# An antibody Fv against the molybdopterin synthase sulfur carrier subunit

The target is the molybdopterin synthase sulfur carrier subunit from Alphaproteobacteria.

Target sequence: MKIFYFSWVREKVGISNEDFSLPQHVTNIEQLAKFLQSKGGGYSDAFADLSVIKAAVNREHVKLDCAISENDEVAFFPPVTGG

Starting Fv, with each chain numbered sequentially: VH: EVQLVESGPSLVKPSQTLSLTCSVTGDSITGDYWNWIRKFPGNKLEFMGYIDYSGYLVYKPSLKSRISITRDTSKNQYFLQLNSVTAEDTATYYCAREIFDLQRMSERMAYWGQGTSVTVSS VL: DIQMTQTTSSLSASLGDGITISCRASQDVRNDVNWYQQKPDGTVKLLIYYTNYLHSGVPSRFSGSGSGTDYSLTISNLEQEDIATYFCQQINYVPETFGGGTKLEIK

Predicted complex (target, then binder):
């Protein structure tokens, strides 16, 4: 799985993208965000409040209950205006 | 079309505050990322900081104690303040719009101002 | 901070030539590298983003490549308007950082 971070999420995490091996117990965006938060440091800061985090799977905006798999591209970013 | 124009003093004395304005036309500053970048003598570019579309501020860590970026969305302008300047702050200062593009999974500085030259000298 | 090194500070070439400008990162920047052109009049334009994607309106004679720590910009069929200084930028690591620039001259 490849994970991308944008805006202040990138700033807090400290990187723009990473390759990630999806744990078997992590099956949706919310669980992924909580797993990333548990890594501590910048991840804990970035994912402290999921109500201000938006996600995309394979470049399409999704809700936190969206299922994910090992071959997905995932992005995390703050709410965006049109543009 | 989007245009960015830097304005402010061309000469600032050491220990004073450098204040610059970026005036934006052609689109709203409530989208994307609004950067300040400077180019030193010798052509070295330095990222200074930005204000993003949510109003979140990002500063280069080495500048964090001296820098402030603000915006006025009603005037479609954003601002740089750099405190306690020295001769080492002599540079050409640029404002730039960085695009967030989810479809391409990328962030990039697609629009730049012409730059404004600032000299810090007694 | 990530150091971006453009070891060639200046290049001379003839019209119609092809050239390659190199940029090396101090560590893997995961392809998140952009390229910019600054004309002699000071105008800055984005050329390439995320290693090899061409920005809208940029001529196809510009291309980018690389991975890991090594990235490059290639300009084919040089034209007079290509006289400029070229900068790489990494944005994978915070803070984002630029290369020292490569000045292209036409002889």

All structures and effects on binding are computational predictions, not experimental measurements.

## 1. Heavy-chain Y56K, R104S and M105I

Heavy-chain Tyr56 (CDR-H2) packs against target Trp8 and Lys12. In CDR-H3, Arg104 grazes target Arg59, and Met105 contacts Phe4, Phe6, Arg59 and Ala75. The predicted interaction loses strength against the incumbent, here the starting Fv. Lys56 retains only Trp8, Ile105 only Phe4, and Ser104 nothing steady. Reduced packing is a likely cause.

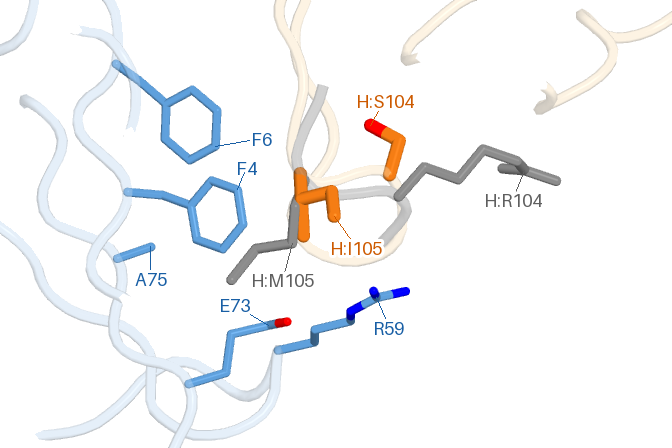
Heavy-chain M105I and R104S near target Phe4, Phe6 and Arg59, with old side chains gray, new ones orange and target residues blue. Throughout, dashed lines are the polar contacts of just the one model drawn; some don't hold up in repeat predictions, and the text doesn't count them.

## 2. Heavy-chain Y53N

Tyr53 (CDR-H2) lies against target Pro78, Pro79 and Val80 and hydrogen-bonds to the Pro78 backbone. The variant is predicted to bind about as strongly as the incumbent, which stays. Asn53 gives up the packing but bonds to the Pro79 backbone, suggesting that the ring is dispensable.

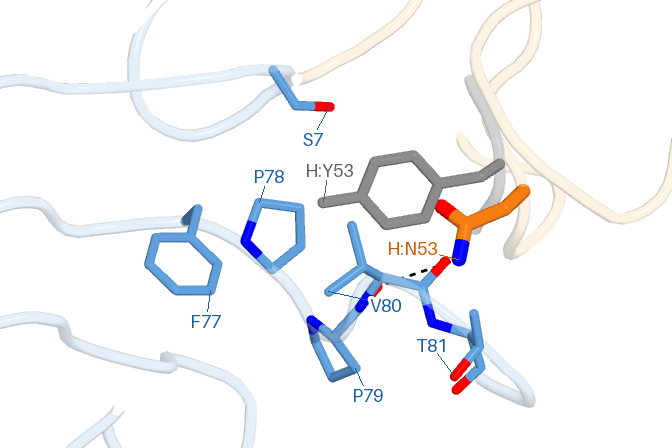
Heavy-chain Y53N beside target Pro78, Pro79 and Val80.

## 3. Heavy-chain S54H and S106D, light-chain Y50L

All three original contacts are slight: Ser54 (CDR-H2) with target Trp8, Ser106 (CDR-H3) with Phe6, and Tyr50 (CDR-L2) with Lys2, Phe4 and Asn17. The modelled variant engages the target far less strongly than the incumbent. His54 grazes Pro79, Asp106 grazes Phe6, and Leu50 loses contact. Heavy-chain Tyr33 and Asp52 lose their bonds to target Ser7, so the damage may be indirect.

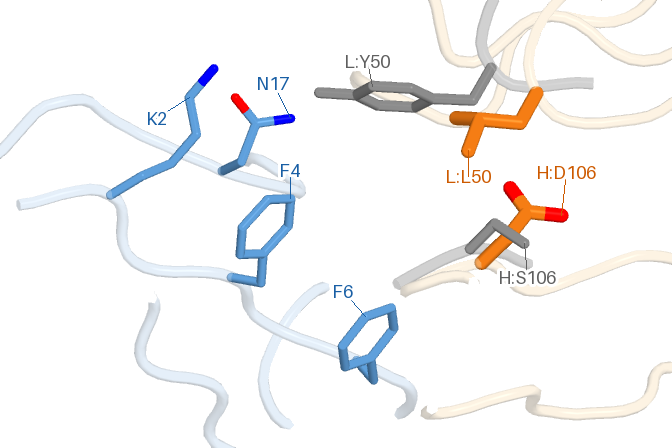
Light-chain Y50L and heavy-chain S106D near target Lys2, Phe4, Phe6 and Asn17.

## 4. Heavy-chain G31E, light-chain R30A and N92L

Gly31 (CDR-H1) has no steady contact. Arg30 (CDR-L1) packs against target Asn17 and salt-bridges Asp19, while Asn92 (CDR-L3) hydrogen-bonds to Ser16 and Asn17. Affinity is estimated to be lower than the incumbent's. Glu31 only brushes Gly83, Ala30 loses the salt bridge, and Leu92 keeps just its backbone bond to Ser16. This target edge probably prefers polar partners.

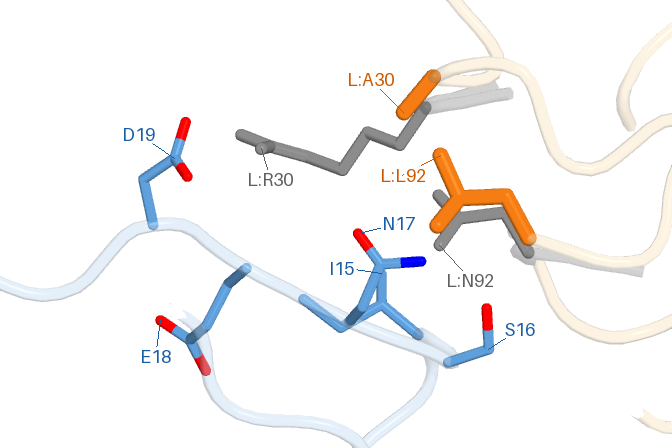
Light-chain N92L and R30A beside target Ser16, Asn17 and Asp19.

## 5. Heavy-chain Y56W, V58R and Q103L

In CDR-H2, Tyr56 contacts target Trp8 and Lys12, and Val58 contacts Glu11. Gln103 (CDR-H3) makes two hydrogen bonds with Arg59. Predicted affinity decreases relative to the incumbent. Trp56 keeps the same partners, and Arg58 salt-bridges Glu11 but approaches the like-charged Arg10. Leu103 retains only the bond from its backbone. Repulsion and the lost bond may outweigh the new bridge.

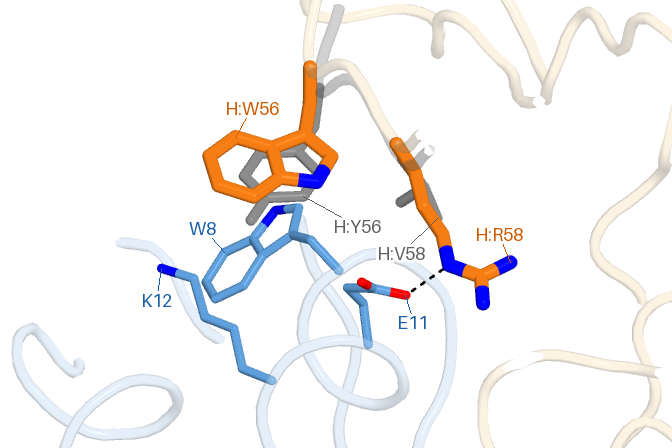
Heavy-chain Y56W and V58R near target Trp8, Glu11 and Lys12.

## 6. Light-chain D32L

Asp32 (CDR-L1) hydrogen-bonds to target Ser16. The computed interaction is weaker than the incumbent's. Leu32 packs against Ser16 but cannot bond to it, and light-chain Asn92 also loses a bond there. Although other bonds form nearby, the serine hydroxyl appears to want a polar neighbor.

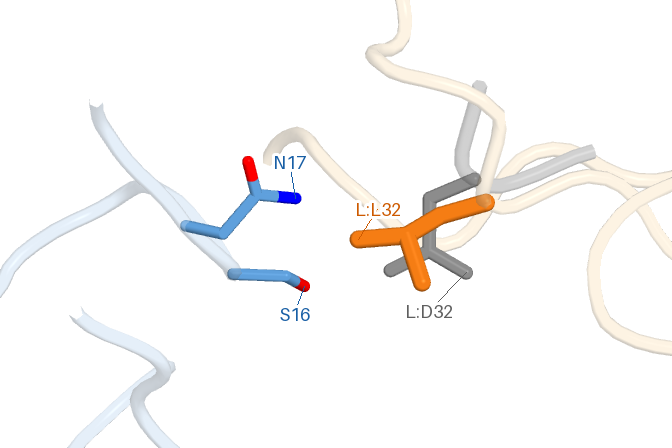
Light-chain D32L beside target Ser16 and Asn17.

## 7. Heavy-chain Y53R, light-chain E96K

Tyr53 covers target Pro78 to Val80, and Glu96 (CDR-L3) salt-bridges Arg10. The variant seems, by prediction, to bind about as strongly as the incumbent, which is retained. Arg53 bonds to the Pro79 backbone and packs against Val80, while Lys96 sits against the like-charged Arg10. The contacts do not explain why this charge reversal is tolerated.

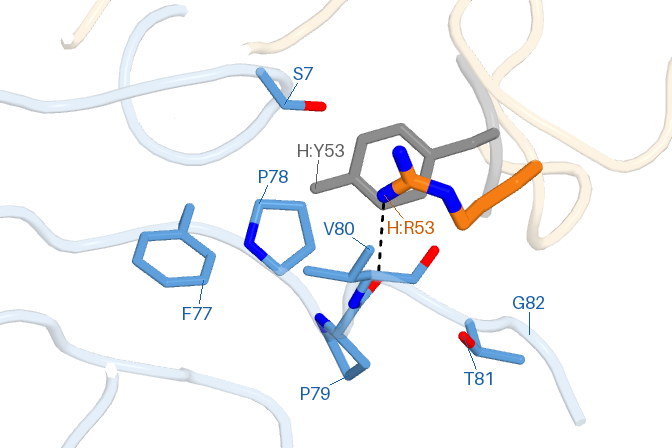
Heavy-chain Y53R beside target Pro78, Pro79 and Val80.

## 8. Heavy-chain T30S and D52T

Thr30 (CDR-H1) grazes target Thr81, and Asp52 (CDR-H2) hydrogen-bonds to Ser7. In the model, the variant engages the target far less strongly than the incumbent. Neither new residue holds a contact, and heavy-chain Tyr53 leaves target Pro78. The lost Ser7 bond may contribute but cannot be the whole reason, since design 7 loses it without a net penalty.

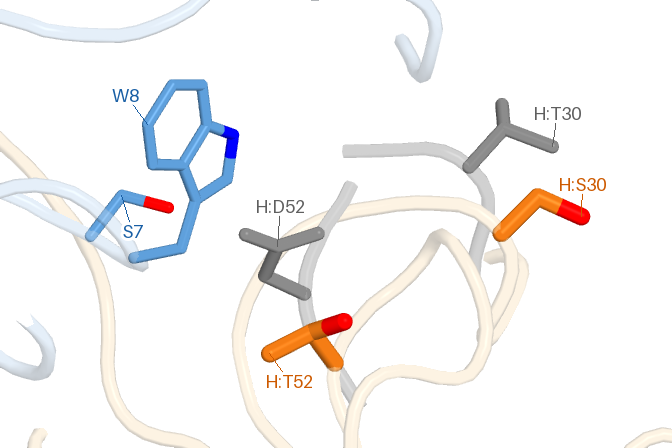
Heavy-chain T30S and D52T near target Ser7 and Trp8.

## 9. Heavy-chain F100E and M105F

In CDR-H3, Phe100 packs against target Phe6, Phe77 and Val80, and Met105 against Phe4, Phe6, Arg59 and Ala75. Estimated affinity falls below the incumbent's. Phe105 keeps those partners and adds Glu73, whereas Glu100 retains only Phe6. Placing a carboxylate on this hydrophobic patch is the likelier cost.

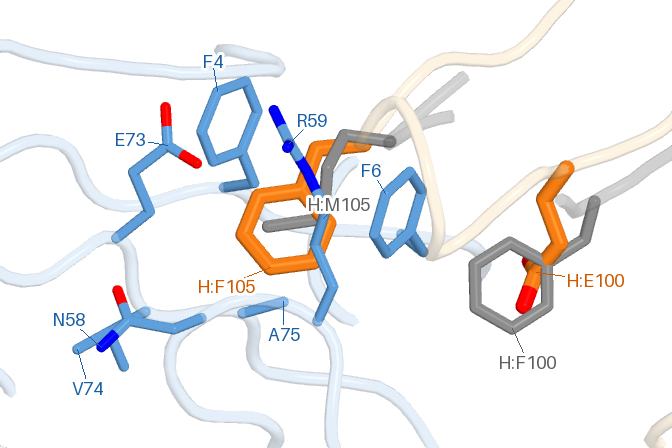
Heavy-chain M105F and F100E near target Phe4, Phe6, Arg59 and Glu73.

## 10. Heavy-chain L102I, light-chain D32N

Leu102 (CDR-H3) contacts target Ala56 and Phe77, and Asp32 bonds to Ser16. Predicted affinity increases, and this design becomes the incumbent. Ile102 adds packing against Arg59, and Asn32 preserves the Ser16 bond without a charge. Either a closer fit or the neutral amide could be responsible.

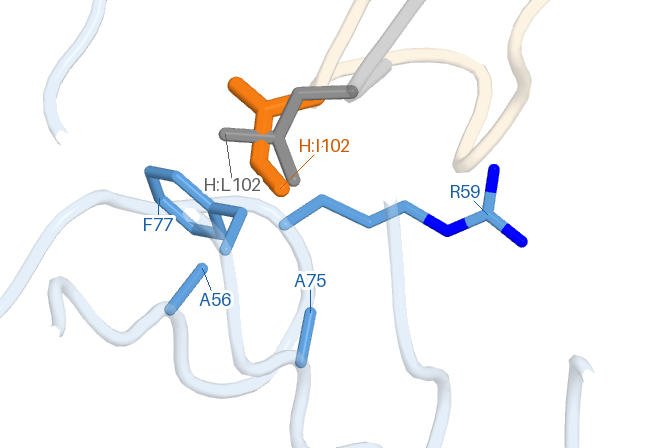
Heavy-chain L102I near target Ala56, Arg59 and Phe77.

## 11. Heavy-chain Y53D and E107S, light-chain E96D

Tyr53 now contacts target Pro79, Val80 and Thr81. Glu107 (CDR-H3) packs against Phe6, bonds to the Ser7 backbone and, like Glu96, salt-bridges Arg10. The predicted interaction loses much strength against the incumbent. Asp96 keeps its bridge and Asp53 retains only Val80, while Ser107 merely grazes Phe6. Losing the three roles of Glu107 plausibly matters most.

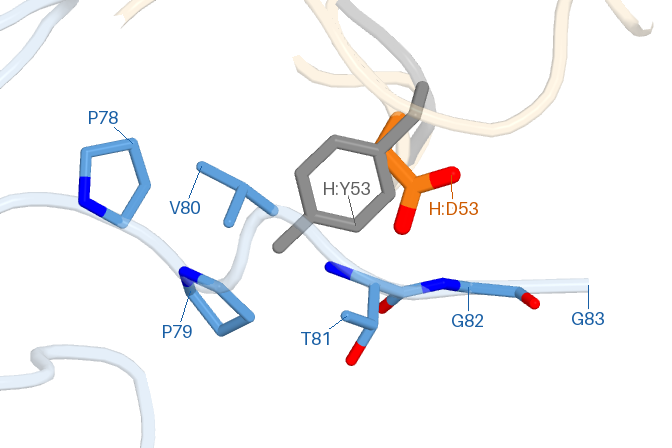
Heavy-chain Y53D beside target Pro79, Val80 and Thr81.

## 12. Heavy-chain V58A and M105L, light-chain N92H

Val58 now only brushes target Glu11. Met105 contacts Phe4, Phe6, Arg59, Glu73 and Ala75, and Asn92 bonds to Ser16. The variant is expected to bind more strongly than the incumbent and replaces it. Ala58 packs against Glu11, perhaps making room for heavy-chain Tyr50, which now bonds to that glutamate. Leu105 keeps both phenylalanines and Arg59. His92 preserves the Ser16 bonds and adds packing against Ile15 and Asn17. The individual contributions are unresolved.

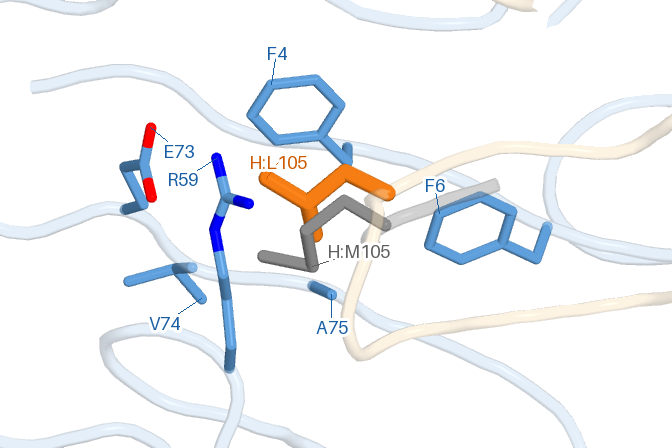
Heavy-chain M105L near target Phe4, Phe6 and Arg59.

## 13. Heavy-chain Y53L and S54T, light-chain R30N

Tyr53 bonds to the target Pro78 backbone and packs against Pro78 and Val80, while Ser54 grazes Trp8. Arg30 contacts Asn17 and Glu18 and salt-bridges Asp19. The modelled variant engages the target far less strongly than the incumbent. Leu53 keeps only Val80, Thr54 brushes Trp8 and Pro79, and Asn30 retains one bond to Asn17. Losing arginine's reach and charge is a likely cost.

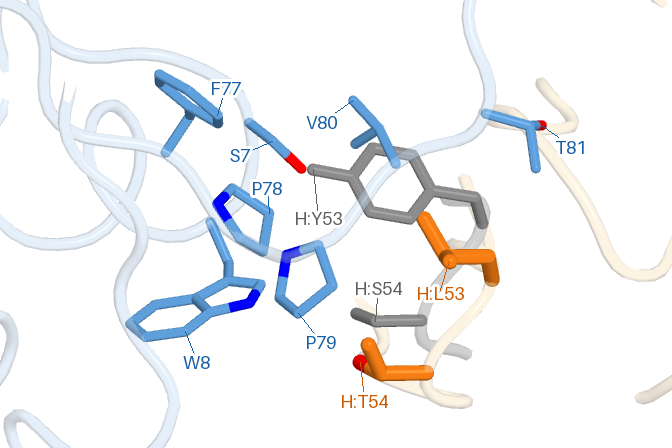
Heavy-chain Y53L and S54T near target Trp8, Pro78 and Val80.

## 14. Heavy-chain R104E, S106V and E107Q

Arg104 and Ser106 graze target Arg59 and Phe6, respectively, while Glu107 engages Phe6, Ser7 and Arg10. Affinity is estimated to be lower than the incumbent's. Glu104 and Val106 remain peripheral, and Gln107 keeps only the Phe6 packing. The lost Arg10 salt bridge and Ser7 bond may contribute.

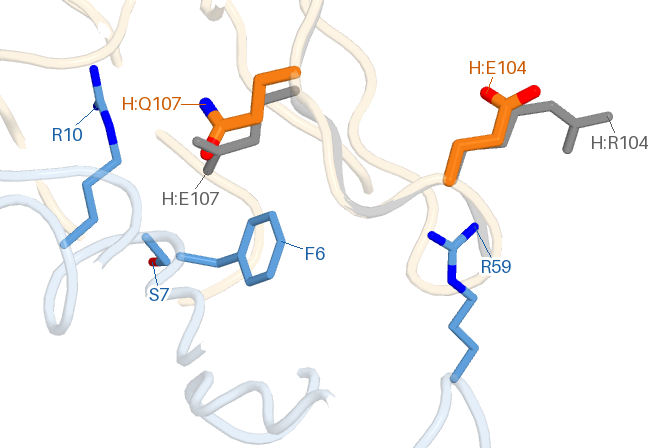
Heavy-chain E107Q and R104E near target Phe6, Ser7, Arg10 and Arg59.

## 15. Heavy-chain S106V

Ser106 makes only a glancing contact with target Phe6. Computed affinity decreases relative to the incumbent, so this change could also account for the result of design 14. Val106 has no steady contact, and light-chain Arg30 loosens its hold on target Asn17 and Glu18. Local contacts explain little, though a branched side chain might disturb CDR-H3.

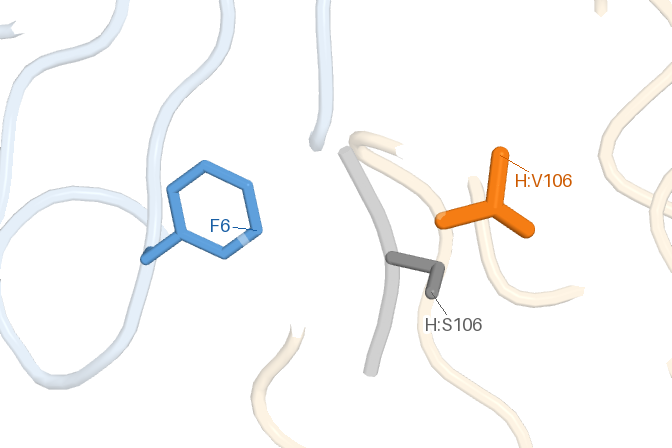
Heavy-chain S106V near target Phe6.

## 16. Heavy-chain G31Q, Y56V and E107Q

Gly31 has no steady partner, Tyr56 contacts target Trp8 and Glu11, and Glu107 engages Phe6, Ser7 and Arg10. The predicted interaction weakens against the incumbent. Gln31 adds no contact, Val56 keeps only Trp8, and Gln107 retains Phe6 and Ser7 but loses the salt bridge. Heavy-chain Tyr50 also releases Glu11. Poorer coverage of the target helix bearing Arg10 and Glu11 is a plausible cause.

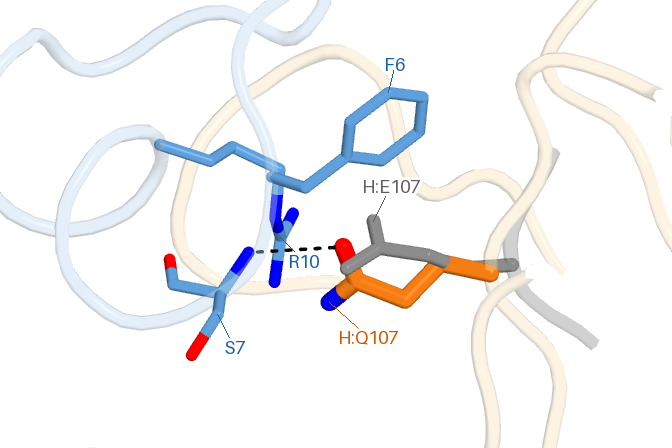
Heavy-chain E107Q near target Phe6, Ser7 and Arg10.

## 17. Heavy-chain Y33Q

Tyr33 (CDR-H1) packs against target Ser7 and bonds to its backbone. The variant is predicted to bind more strongly than the incumbent and takes its place. Gln33 bonds to the Ser7 side chain, while heavy-chain Asp52 loses its own bond there. Heavy-chain Glu98 gains a salt bridge to Arg10, and heavy-chain Phe100 and light-chain Ile91 gain packing against Ser7 and Arg10, respectively. The slimmer side chain probably lets these neighbors settle closer.

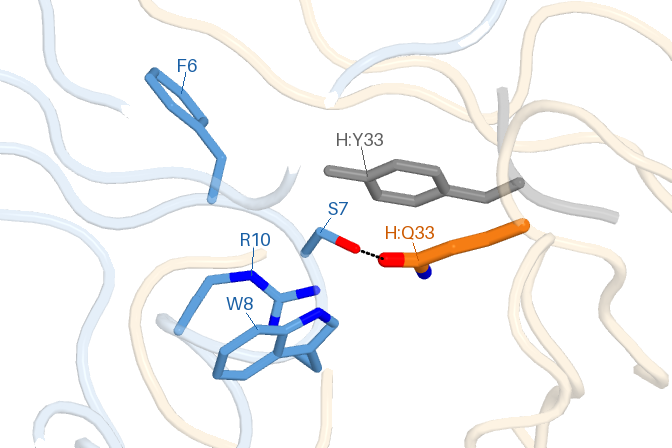
Heavy-chain Y33Q near target Ser7 and Arg10.

## Final design and target preferences

The best design combines heavy-chain Y33Q, V58A, L102I and M105L with light-chain D32N and N92H. Its interface is confidently modelled, and it is predicted to bind far more strongly than the starting Fv.

Final sequence: VH: EVQLVESGPSLVKPSQTLSLTCSVTGDSITGDQWNWIRKFPGNKLEFMGYIDYSGYLAYKPSLKSRISITRDTSKNQYFLQLNSVTAEDTATYYCAREIFDIQRLSERMAYWGQGTSVTVSS VL: DIQMTQTTSSLSASLGDGITISCRASQDVRNNVNWYQQKPDGTVKLLIYYTNYLHSGVPSRFSGSGSGTDYSLTISNLEQEDIATYFCQQIHYVPETFGGGTKLEIK

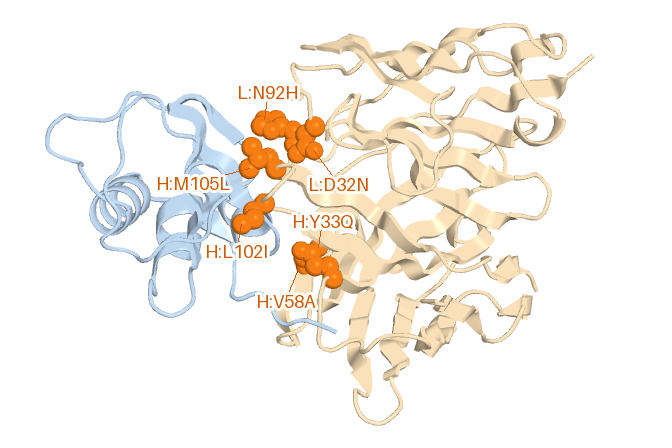
The final complex, with the target pale blue, the binder pale orange and side chains that differ from the start as orange spheres.

The predictions favor hydrophobic CDR-H3 residues, namely heavy-chain Phe100, Ile102 and Leu105, over the target patch formed by Phe4, Phe6 and Phe77, with Gln103 bonding to target Arg59. At target Ser7 and Arg10 they favor heavy-chain Gln33 and the acidic Glu98 and Glu107. Around target Trp8 and Glu11, aromatic heavy-chain Tyr50 and Tyr56 are accompanied by a small residue at 58. Along target Ser16 to Asp19, the favored light-chain partners are hydrogen-bonding Asn32 and His92 and the long, positive Arg30.

Heavy-chain position 53 tolerates asparagine, and the light-chain Glu96 salt bridge appears dispensable. Single changes argue against leucine at light-chain 32 and valine at heavy-chain 106. With less certainty, because the changes came in groups, the predictions also disfavor a charge at heavy-chain 100, loss of the acid at heavy-chain 107, and short, neutral replacements for light-chain Arg30.